# A nanobody against a cyanobacterial toxin

The target is a toxin from Cyanophyceae: MSKEHRNVKLTLQAEEEFLEIYLYGKENWGKERAELFIIALYERFRLLCNNPEIGRKRDEFYPGCRSWIFENYVIFYQIKDTELEIIGVIHGSKDINLSR

The starting nanobody, numbered sequentially along its chain: QVQLQESGGGLVQAGGSLRLSCAASGTIISLFYMGWYRQAPGKEREFVATIRRSGGTRYADSVKGRFTISRDNAKNTVYLQMNSLKPEDTAVYYCAVLGLLRGDEVVIREYWGQGTQVTVSS

Folding the sequences together gives this model.
């Protein structure tokens, strides 16, 4: 028996949001702390790959959407055959706008 | 290997305009998050403008409405059009490219140019 391994894939929106989180951290906390934060955020993406059904169902945004809270951010994602697609990483105080 | 070369700086009177260019080699700029930063003497480097892979832009409040970031993918070049320049815009301006390396670990790669001096006289 072989076990399928899902890879993390960021949509263009999610990648840009991920980089903006890094830039915000660098501007406000310094480079070292910003790097530690985005490493932790990415590790959360990988943990979700291992058990992707633990996220809250968010079908109101689109069918199959799930979410997970990480610090002050909400990770939005979709489960696919070979990948976990990160659709957005949105600060909890902001309006949710997912482009898919 | 990624290399960035800024040009277009110089001395200009207040109210004048300059256009900075950042020519890239060793990469294709349309695949990356790009930006301009500046550093005045005795101050920390500060954000000026970014252009996303998607084409979306963001500006520091101090330059909104006066500066425009753009790119020409065919020339592999990013621009900063600076209008209505003020003495407080005097700084060394740096072009930056950010890339995300993914795998077992995530790494943000930052590539910086050498900088170009902009001096705005009153």
């Amino acid at each position: 028996m072989s076990k399928e391994h899902r890879n993390v894939k960021l949509t263009l929106q999610a990648e840009e949001e991920f980089l903006e989180i890094y830039l915000y951290g660098k501007e406000n906390w310094g480079k070292e702390r910003a790097e530690l934060f985005i490493i932790a955020l990415y590790e959360r993406f990988r943990l979700l790959c291992n058990n992707p059904e633990i996220g809250r169902k968010r079908d109101e945004f689109y069918p199959g959407c799930r979410s997970w809270i990480f610090e002050n951010y909400v990770i939005f994602y979709q489960i696919k055959d070979t990948e976990l697609e990160i659709i957005g990483v949105i600060h909890g105080s902001k309006d949710i706008n997912l482009s898919r | 290997q990624v290399q960035l070369q800024e040009s277009g700086g110089g001395l200009v009177q207040a109210g004048g305009s300059l256009r900075l260019s950042c020519a890239a080699s060793g990469t294709i700029i349309s695949l990356f998050y790009m930006g301009w930063y500046r550093q005045a003497p005795g101050k920390e480097r500060e954000f000026v403008a970014t252009i996303r892979r998607s084409g979306g832009t963001r500006y520091a409040d101090s330059v909104k409405g006066r500066f425009t970031i753009s790119r020409d993918n065919a020339k592999n070049t990013v621009y900063l059009q600076m209008n209505s320049l003020k003495p407080e815009d005097t700084a060394v301006y740096y072009c930056a490219v950010l890339g995300l390396l993914r795998g077992d670990e995530v790494v943000i790669r930052e590539y910086w140019g050498q900088g170009t001096q902009v001096t705005v006289s009153s």

All structures and outcomes here are computed from models of the binding interface, not measured.

## CDR2 and CDR3 along the target's helices

Q: Which binds more tightly, the p.Ile108Leu + p.Glu110Gln mutant or our reference, the starting nanobody?

A: The reference, by a wide predicted margin. Its Ile108 rests against target Tyr22 and Ile38, while its Glu110 hydrogen-bonds to that tyrosine and pairs with target Lys26. The mutant cannot be placed reliably, so losing that charge pair is only a possible cause. We keep the reference until a mutant beats it.

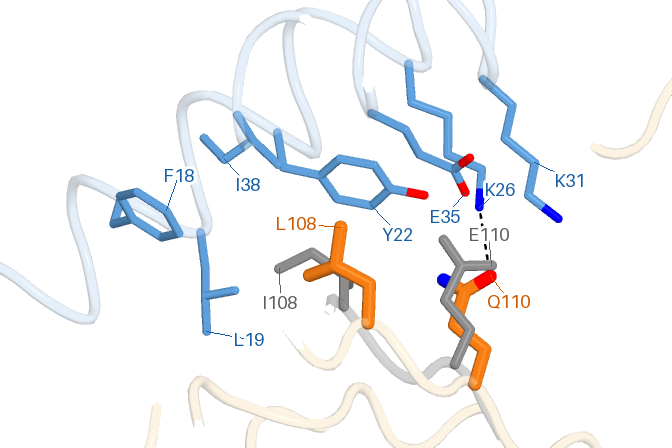
Swaps p.Ile108Leu and p.Glu110Gln near target Tyr22, Lys26 and Ile38, with old side chains gray, new ones orange and target residues blue. Here and below, any dashes link polar atoms that lie close in one sampled model; the text follows the consensus of the predictions, so the two can differ.

Q: Does the p.Arg58Tyr + p.Leu98Asp + p.Asp104Gly mutant retain less affinity than the reference?

A: Yes, far less is predicted, and its pose is uncertain. Binder Arg58 normally forms a salt bridge with target Glu20, which tyrosine cannot do. Binder Leu98 lies against target Tyr22 and Leu23, probably a poor place for a charge.

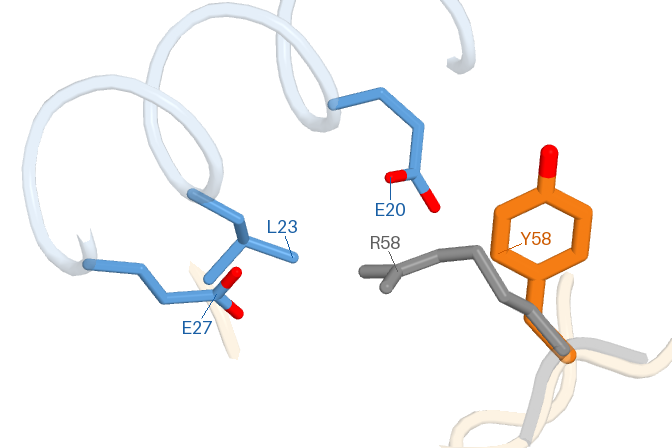
Swap p.Arg58Tyr, overlaid on the earlier pose, near target Glu20 and Glu27.

Q: Would p.Arg52Asp + p.Asp104Leu bind less well?

A: Yes, much less well in the model, with no dependable pose. Binder Arg52 bridges target Glu16 and Glu20, and an aspartate would plausibly repel both.

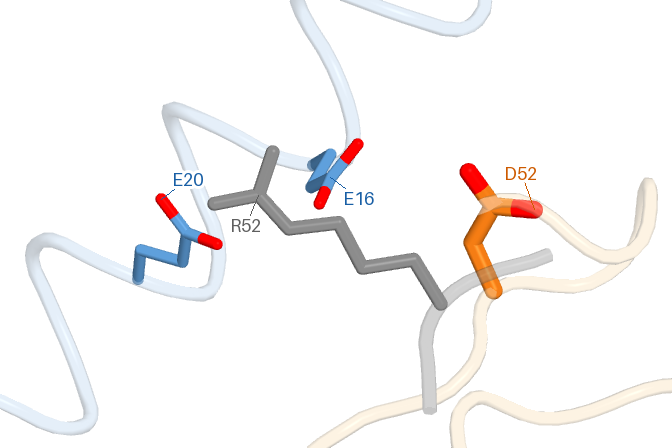
Swap p.Arg52Asp beside target Glu16 and Glu20.

Q: So if I introduce p.Arg58Lys and p.Ile108Val, does binding go down?

A: No, predicted binding holds about steady. Binder Lys58 loses the bridge to target Glu20, and binder Ser54 loses a hydrogen bond to target Glu16. The smaller Val108 still reaches target Tyr22 and Ile38 and adds Leu19, which may compensate. The reference stays.

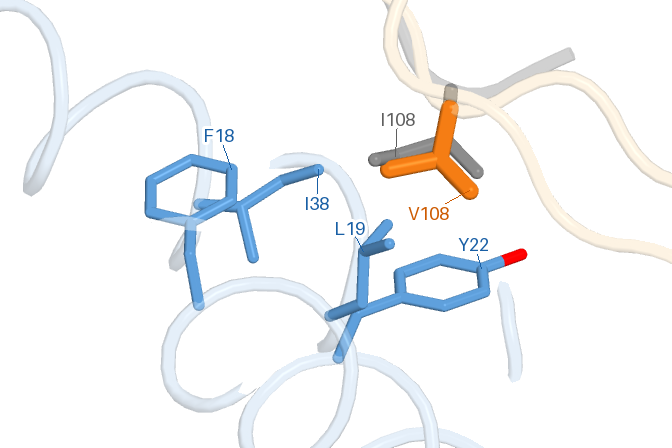
Swap p.Ile108Val among target Leu19, Tyr22 and Ile38.

Q: Compare p.Ser54Tyr + p.Arg102Ile + p.Glu110Met with the reference: which binds more tightly?

A: The reference is predicted to, by far. Its Ser54 hydrogen-bonds to target Glu16, and its Arg102 and Glu110 pair with target Glu15 and Lys26. Without a trustworthy mutant pose, we cannot tell which swap matters.

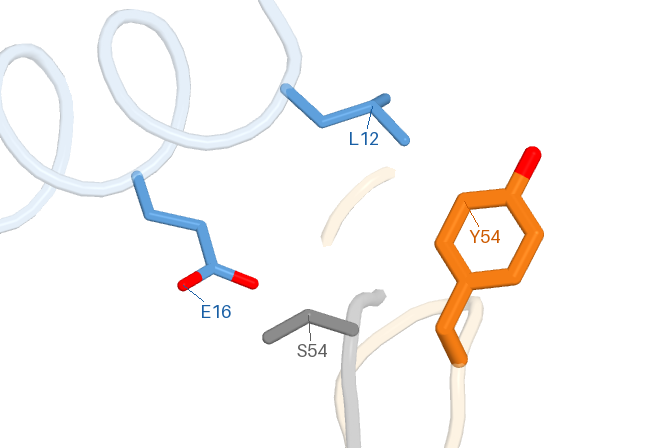
Swap p.Ser54Tyr near target Leu12 and Glu16.

Q: Does p.Gly103Asn + p.Ile108Gln + p.Glu110Asp retain less affinity?

A: Yes, much less by prediction, and no clear pose emerges. Binder Gly103 only grazes target Tyr42 and Arg46. Polar glutamine may suit target Ile38 poorly, and the shorter aspartate may fall short of target Lys26.

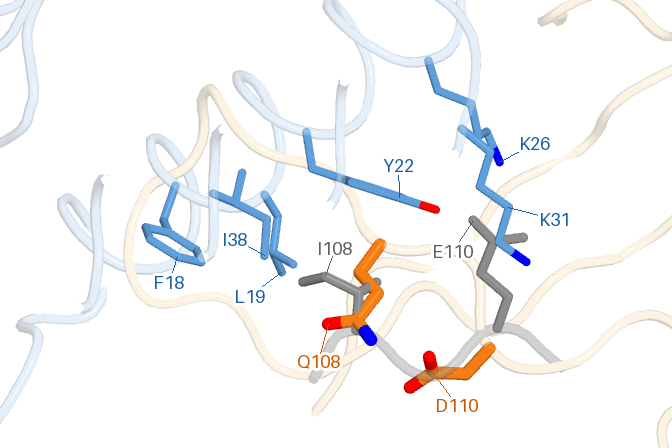
Swaps p.Glu110Asp and p.Ile108Gln, overlaid on the earlier pose, near target Tyr22, Lys26 and Ile38.

Q: Would p.Arg52Met + p.Asp104Ala + p.Glu110Asp bind less well?

A: Yes, computed binding is far weaker. Methionine cannot replace arginine's salt bridges to target Glu16 and Glu20, and the acid facing target Lys26 is again shortened. Both explanations are tentative, since the pose is unresolved.

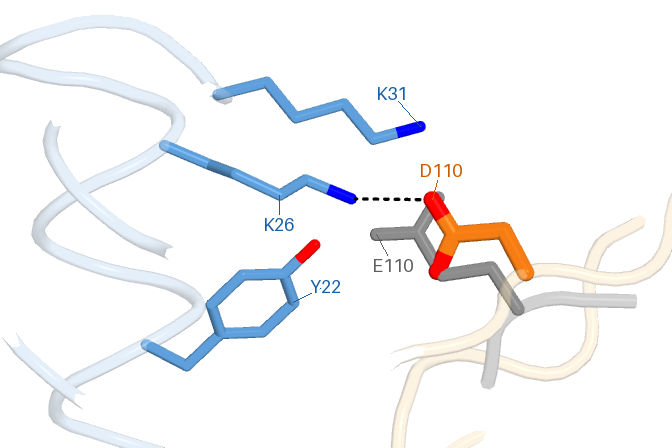
Swap p.Glu110Asp near target Tyr22, Lys26 and Lys31.

Q: If I introduce p.Arg53Tyr, p.Leu98Ile and p.Glu110Lys, does binding go down?

A: Yes, it drops sharply in the prediction, leaving no reliable pose. Binder Arg53 leans on target Leu12 and pairs with Glu15, a charge pairing tyrosine cannot make. Binder Lys110 may also repel target Lys26.

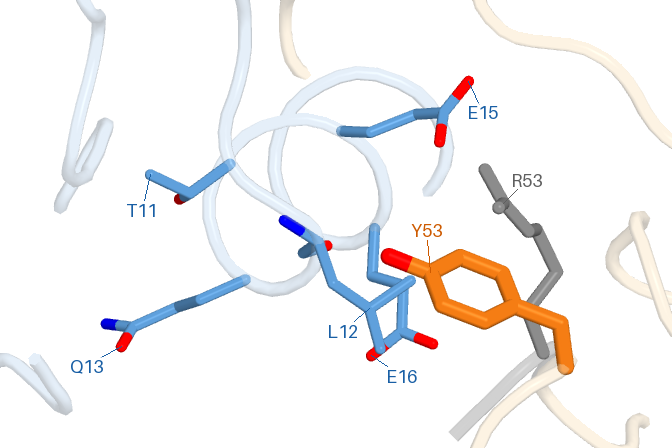
Swap p.Arg53Tyr, overlaid on the earlier pose, near target Leu12, Glu15 and Glu16.

## CDR3 around target Phe18 and Tyr42

Q: Compare p.Asp104Gly + p.Val106Leu with the reference: which binds more tightly?

A: The mutant, by a large predicted margin, and it becomes the reference. The backbone hydrogen bond from binder position 104 moves from target Arg46 to Tyr42. Leucine keeps valine's partners, target Phe18, Ile39 and Tyr42.

Nearby, binder Leu100 gains target Tyr22 and Ile38, and binder Leu101 gains target Leu10, although binder Ile108 leaves Tyr22. Flexible glycine and longer leucine may together help the loop settle onto this hydrophobic surface.

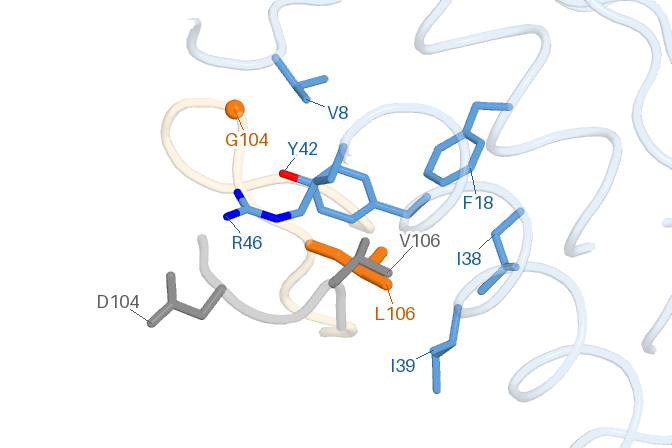
Swaps p.Val106Leu and p.Asp104Gly near target Phe18, Ile39, Tyr42 and Arg46.

Q: Does p.Arg52Gly + p.Glu105Gly + p.Leu106Phe retain less affinity than this new reference?

A: Yes, far less is expected, and the placement is doubtful. Glycine removes the side chain lying against target Glu16, while phenylalanine may crowd target Phe18, Ile39 and Tyr42. Binder Glu105 has only a glancing contact to lose.

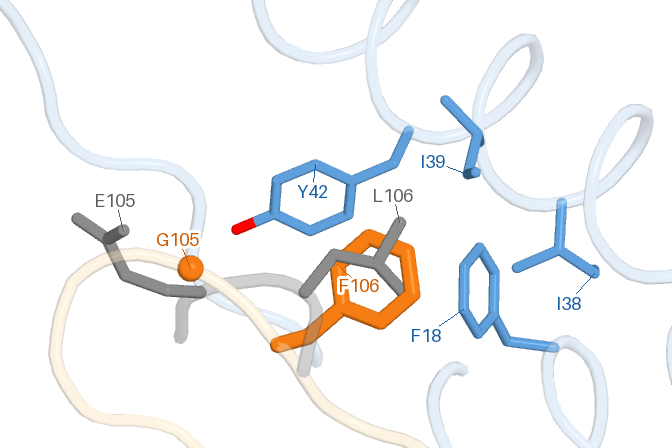
Swaps p.Leu106Phe and p.Glu105Gly near target Phe18, Ile39 and Tyr42.

Q: Would p.Arg52Tyr + p.Gly104Leu + p.Leu106Ala bind less well?

A: Yes, far less well by prediction, with no convincing pose. Alanine probably underfills the space beside target Phe18 and Ile39, and replacing glycine may restrict the backbone that bonds to target Tyr42.

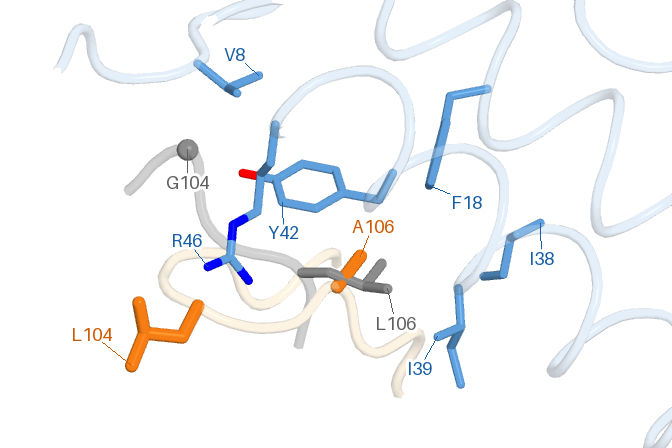
Swaps p.Leu106Ala and p.Gly104Leu near target Phe18, Ile39 and Tyr42.

## CDR1 and CDR2 around target Glu16 and Glu20

Q: So if I introduce p.Arg52Lys, p.Arg53Ser and p.Ser54Tyr, does binding go down?

A: Yes, modelled binding falls steeply and the pose becomes uncertain. Serine cannot supply binder Arg53's salt bridge to target Glu15, and bulky tyrosine may disrupt binder Ser54's hydrogen bonds to target Glu16.

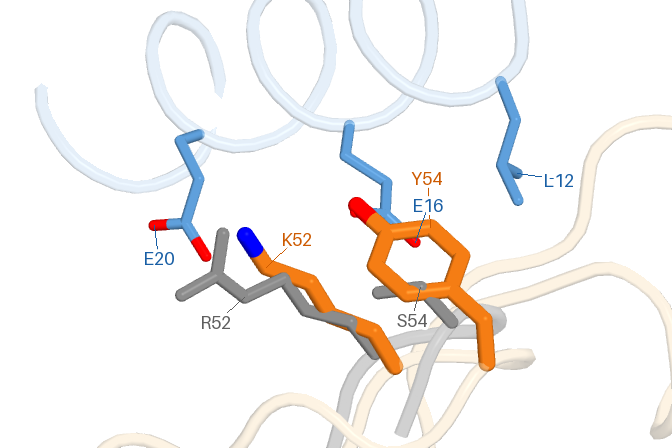
Swaps p.Ser54Tyr and p.Arg52Lys, overlaid on the earlier pose, near target Leu12, Glu16 and Glu20.

Q: Which binds more tightly, p.Ile28Asp + p.Tyr33Gln + p.Arg52Lys or the reference?

A: The mutant is predicted to, and all three swaps carry forward. Binder Gln33 keeps tyrosine's contact with target Leu19 and hydrogen bond to Glu20, but no longer packs against Glu20 or Leu23. Binder Lys52 lies along target Glu20 as well as Glu16, keeping a positive charge by these acids.

Binder position 28 makes no lasting contact either way. Elsewhere, binder Ile108 regains target Tyr22, and binder Glu110 loses a bridge to target Lys31. No single swap can take the credit.

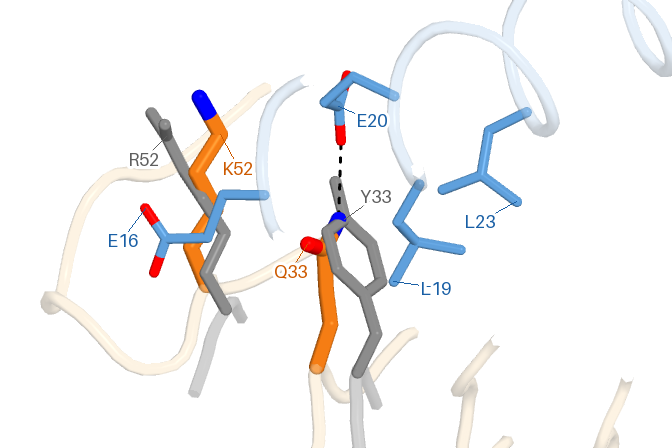
Swaps p.Tyr33Gln and p.Arg52Lys near target Glu16, Leu19, Glu20 and Leu23.

## The hydrophobic face and its charged rim

Q: Does p.Leu101Gln + p.Leu106Met + p.Glu110Gln retain less affinity?

A: Yes, far less in the model. Binder Leu101 nestles among target Leu10, Glu15, Phe18 and Tyr42, and glutamine holds none of them. Binder Met106 trades target Ile39 for Leu10, while binder Gln110 keeps only a hydrogen bond to target Lys26. Binder Leu100 also leaves target Tyr22 and Ile38, so lost hydrophobic packing probably contributes.

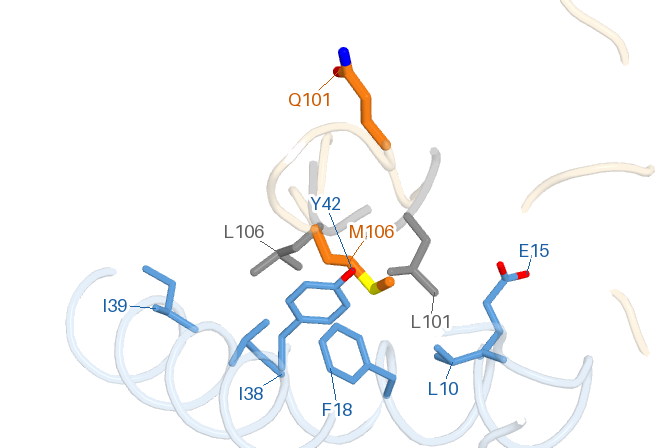
Swaps p.Leu106Met and p.Leu101Gln near target Leu10, Phe18, Ile39 and Tyr42.

Q: Would p.Met34Ala + p.Gly99Ser + p.Arg102Ile bind less well?

A: No, it is predicted to bind better and becomes the reference. Before and after, binder positions 34 and 102 lack stable target contacts, and position 99 just brushes target Leu19. Binder Leu98 gains target Tyr22 as binder Ile108 loses it. These contacts do not explain the gain.

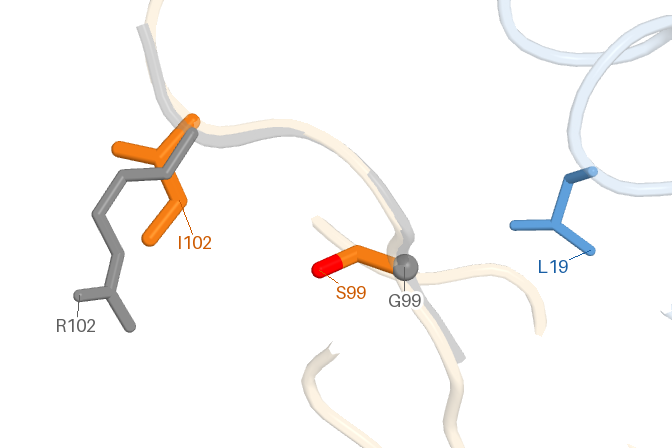
Swaps p.Gly99Ser and p.Arg102Ile with target Leu19.

Q: If I introduce p.Ser54Thr, p.Ser99Thr and p.Glu105Leu, does binding go down?

A: Yes, the predicted drop is large. Binder Thr54 keeps serine's hydrogen bonds and adds packing against target Leu12 and Glu16, while binder Thr99 and Leu105 make little or no contact. Despite other gains, binder Gln33, Arg53 and Leu100 lose contacts with target Leu19, Glu16 and Tyr22, respectively. The swaps may be shifting their neighbours.

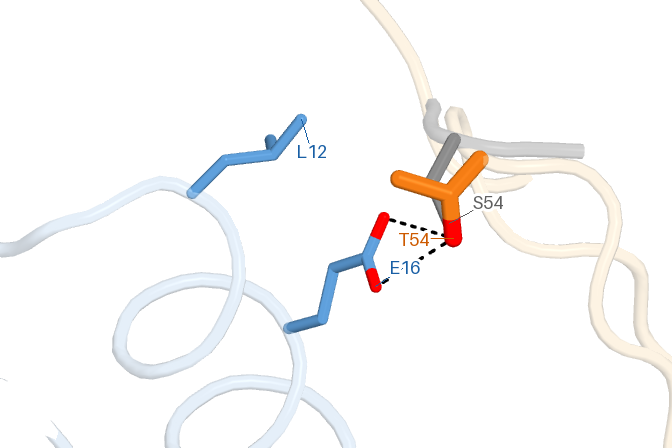
Swap p.Ser54Thr beside target Leu12 and Glu16.

Q: Compare p.Leu101Asp + p.Ile108Arg with the reference: which binds more tightly?

A: The prediction strongly favors the reference. Binder Asp101 abandons leucine's hydrophobic site, though binder Ile102 partly fills in. Binder Arg108 trades target Ile38 for Tyr22 and a salt bridge to Glu35, but nearby target Lys31 may repel it.

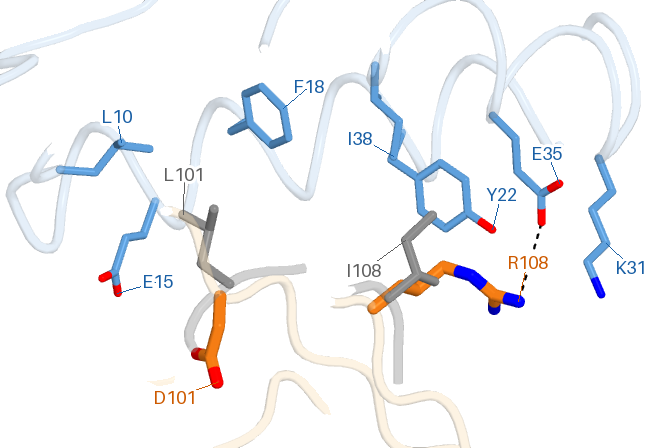
Swaps p.Ile108Arg and p.Leu101Asp near target Phe18, Tyr22, Lys31 and Glu35.

Q: Does p.Arg58Asn + p.Leu100Phe + p.Leu106Asn retain less affinity?

A: Yes, far less is predicted. Binder Asn58 loses arginine's bridges to target Glu20 and Glu27, and binder Asn106 lets go of target Phe18, Ile39 and Tyr42. Binder Phe100 leaves target Leu19, Tyr22 and Ile38 for Leu10, Glu15 and Tyr42, perhaps displacing binder Leu101.

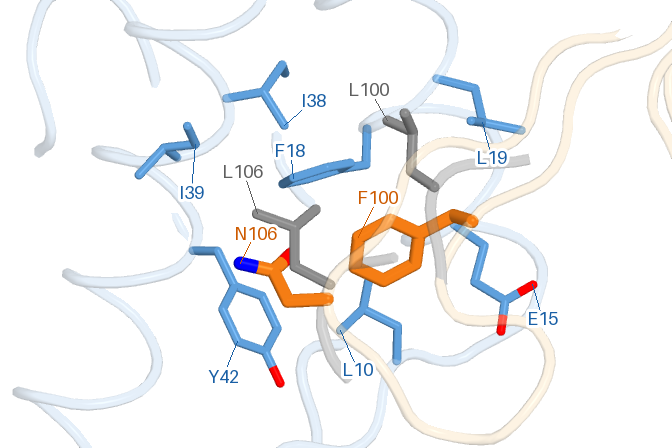
Swaps p.Leu100Phe and p.Leu106Asn near target Leu10, Phe18, Ile39 and Tyr42.

Q: Would p.Lys52Asn + p.Leu100Met + p.Ile108Lys bind less well?

A: Yes, predicted binding is weaker. Binder Met100 keeps leucine's partners, but binder Asn52 loses target Glu20. Binder Lys108 leaves target Ile38 for Tyr22 and Glu35, again close to positive Lys31. Binder Phe47 and Arg58 also lose target Glu27. The new salt bridge to Glu35 apparently cannot offset all this.

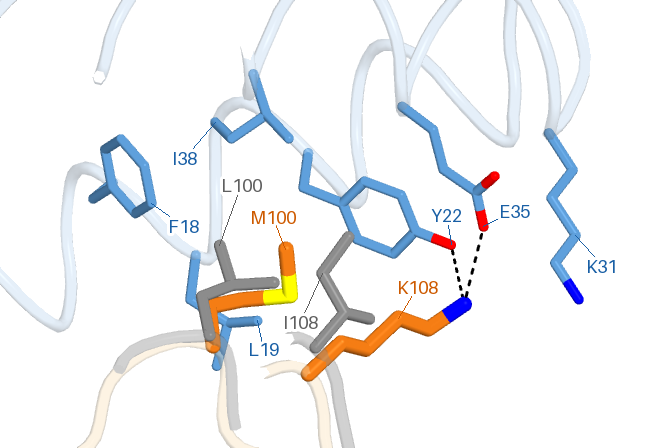
Swaps p.Leu100Met and p.Ile108Lys near target Tyr22, Lys31, Glu35 and Ile38.

## The whole interface

The best design carries p.Ile28Asp, p.Tyr33Gln, p.Met34Ala, p.Arg52Lys, p.Gly99Ser, p.Arg102Ile, p.Asp104Gly and p.Val106Leu. Its interface is confidently modelled, and its predicted binding is far better than the starting nanobody's.

Its sequence: QVQLQESGGGLVQAGGSLRLSCAASGTDISLFQAGWYRQAPGKEREFVATIKRSGGTRYADSVKGRFTISRDNAKNTVYLQMNSLKPEDTAVYYCAVLSLLIGGELVIREYWGQGTQVTVSS

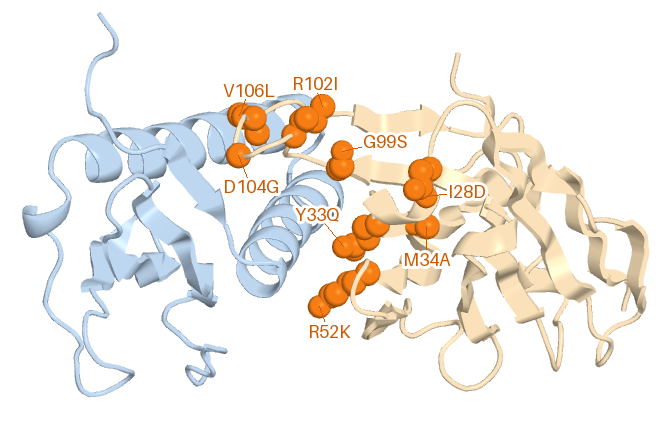
The final complex, with the target pale blue, the binder pale orange and side chains that differ from the start as orange spheres.

What does this target want? The swaps come in groups, so each preference is an inference. The predictions favor aliphatic CDR3 side chains, binder Leu98, Leu100, Leu101, Leu106 and Ile108, covering the surface around target Phe18, Tyr22, Ile38 and Tyr42. Flexible binder Gly104 adds a backbone hydrogen bond.

Along target Glu15, Glu16, Glu20 and Glu27, they favor positive binder residues, Lys52, Arg53 and Arg58, supported by hydrogen bonds from binder Gln33 and Ser54. Binder Glu110 complements target Lys26.

The predictions disfavor mutants with polar side chains at binder positions 101 or 106, an aromatic ring at 54 or 106, an acid at 52, a positive charge at 108, or a replacement for Glu110.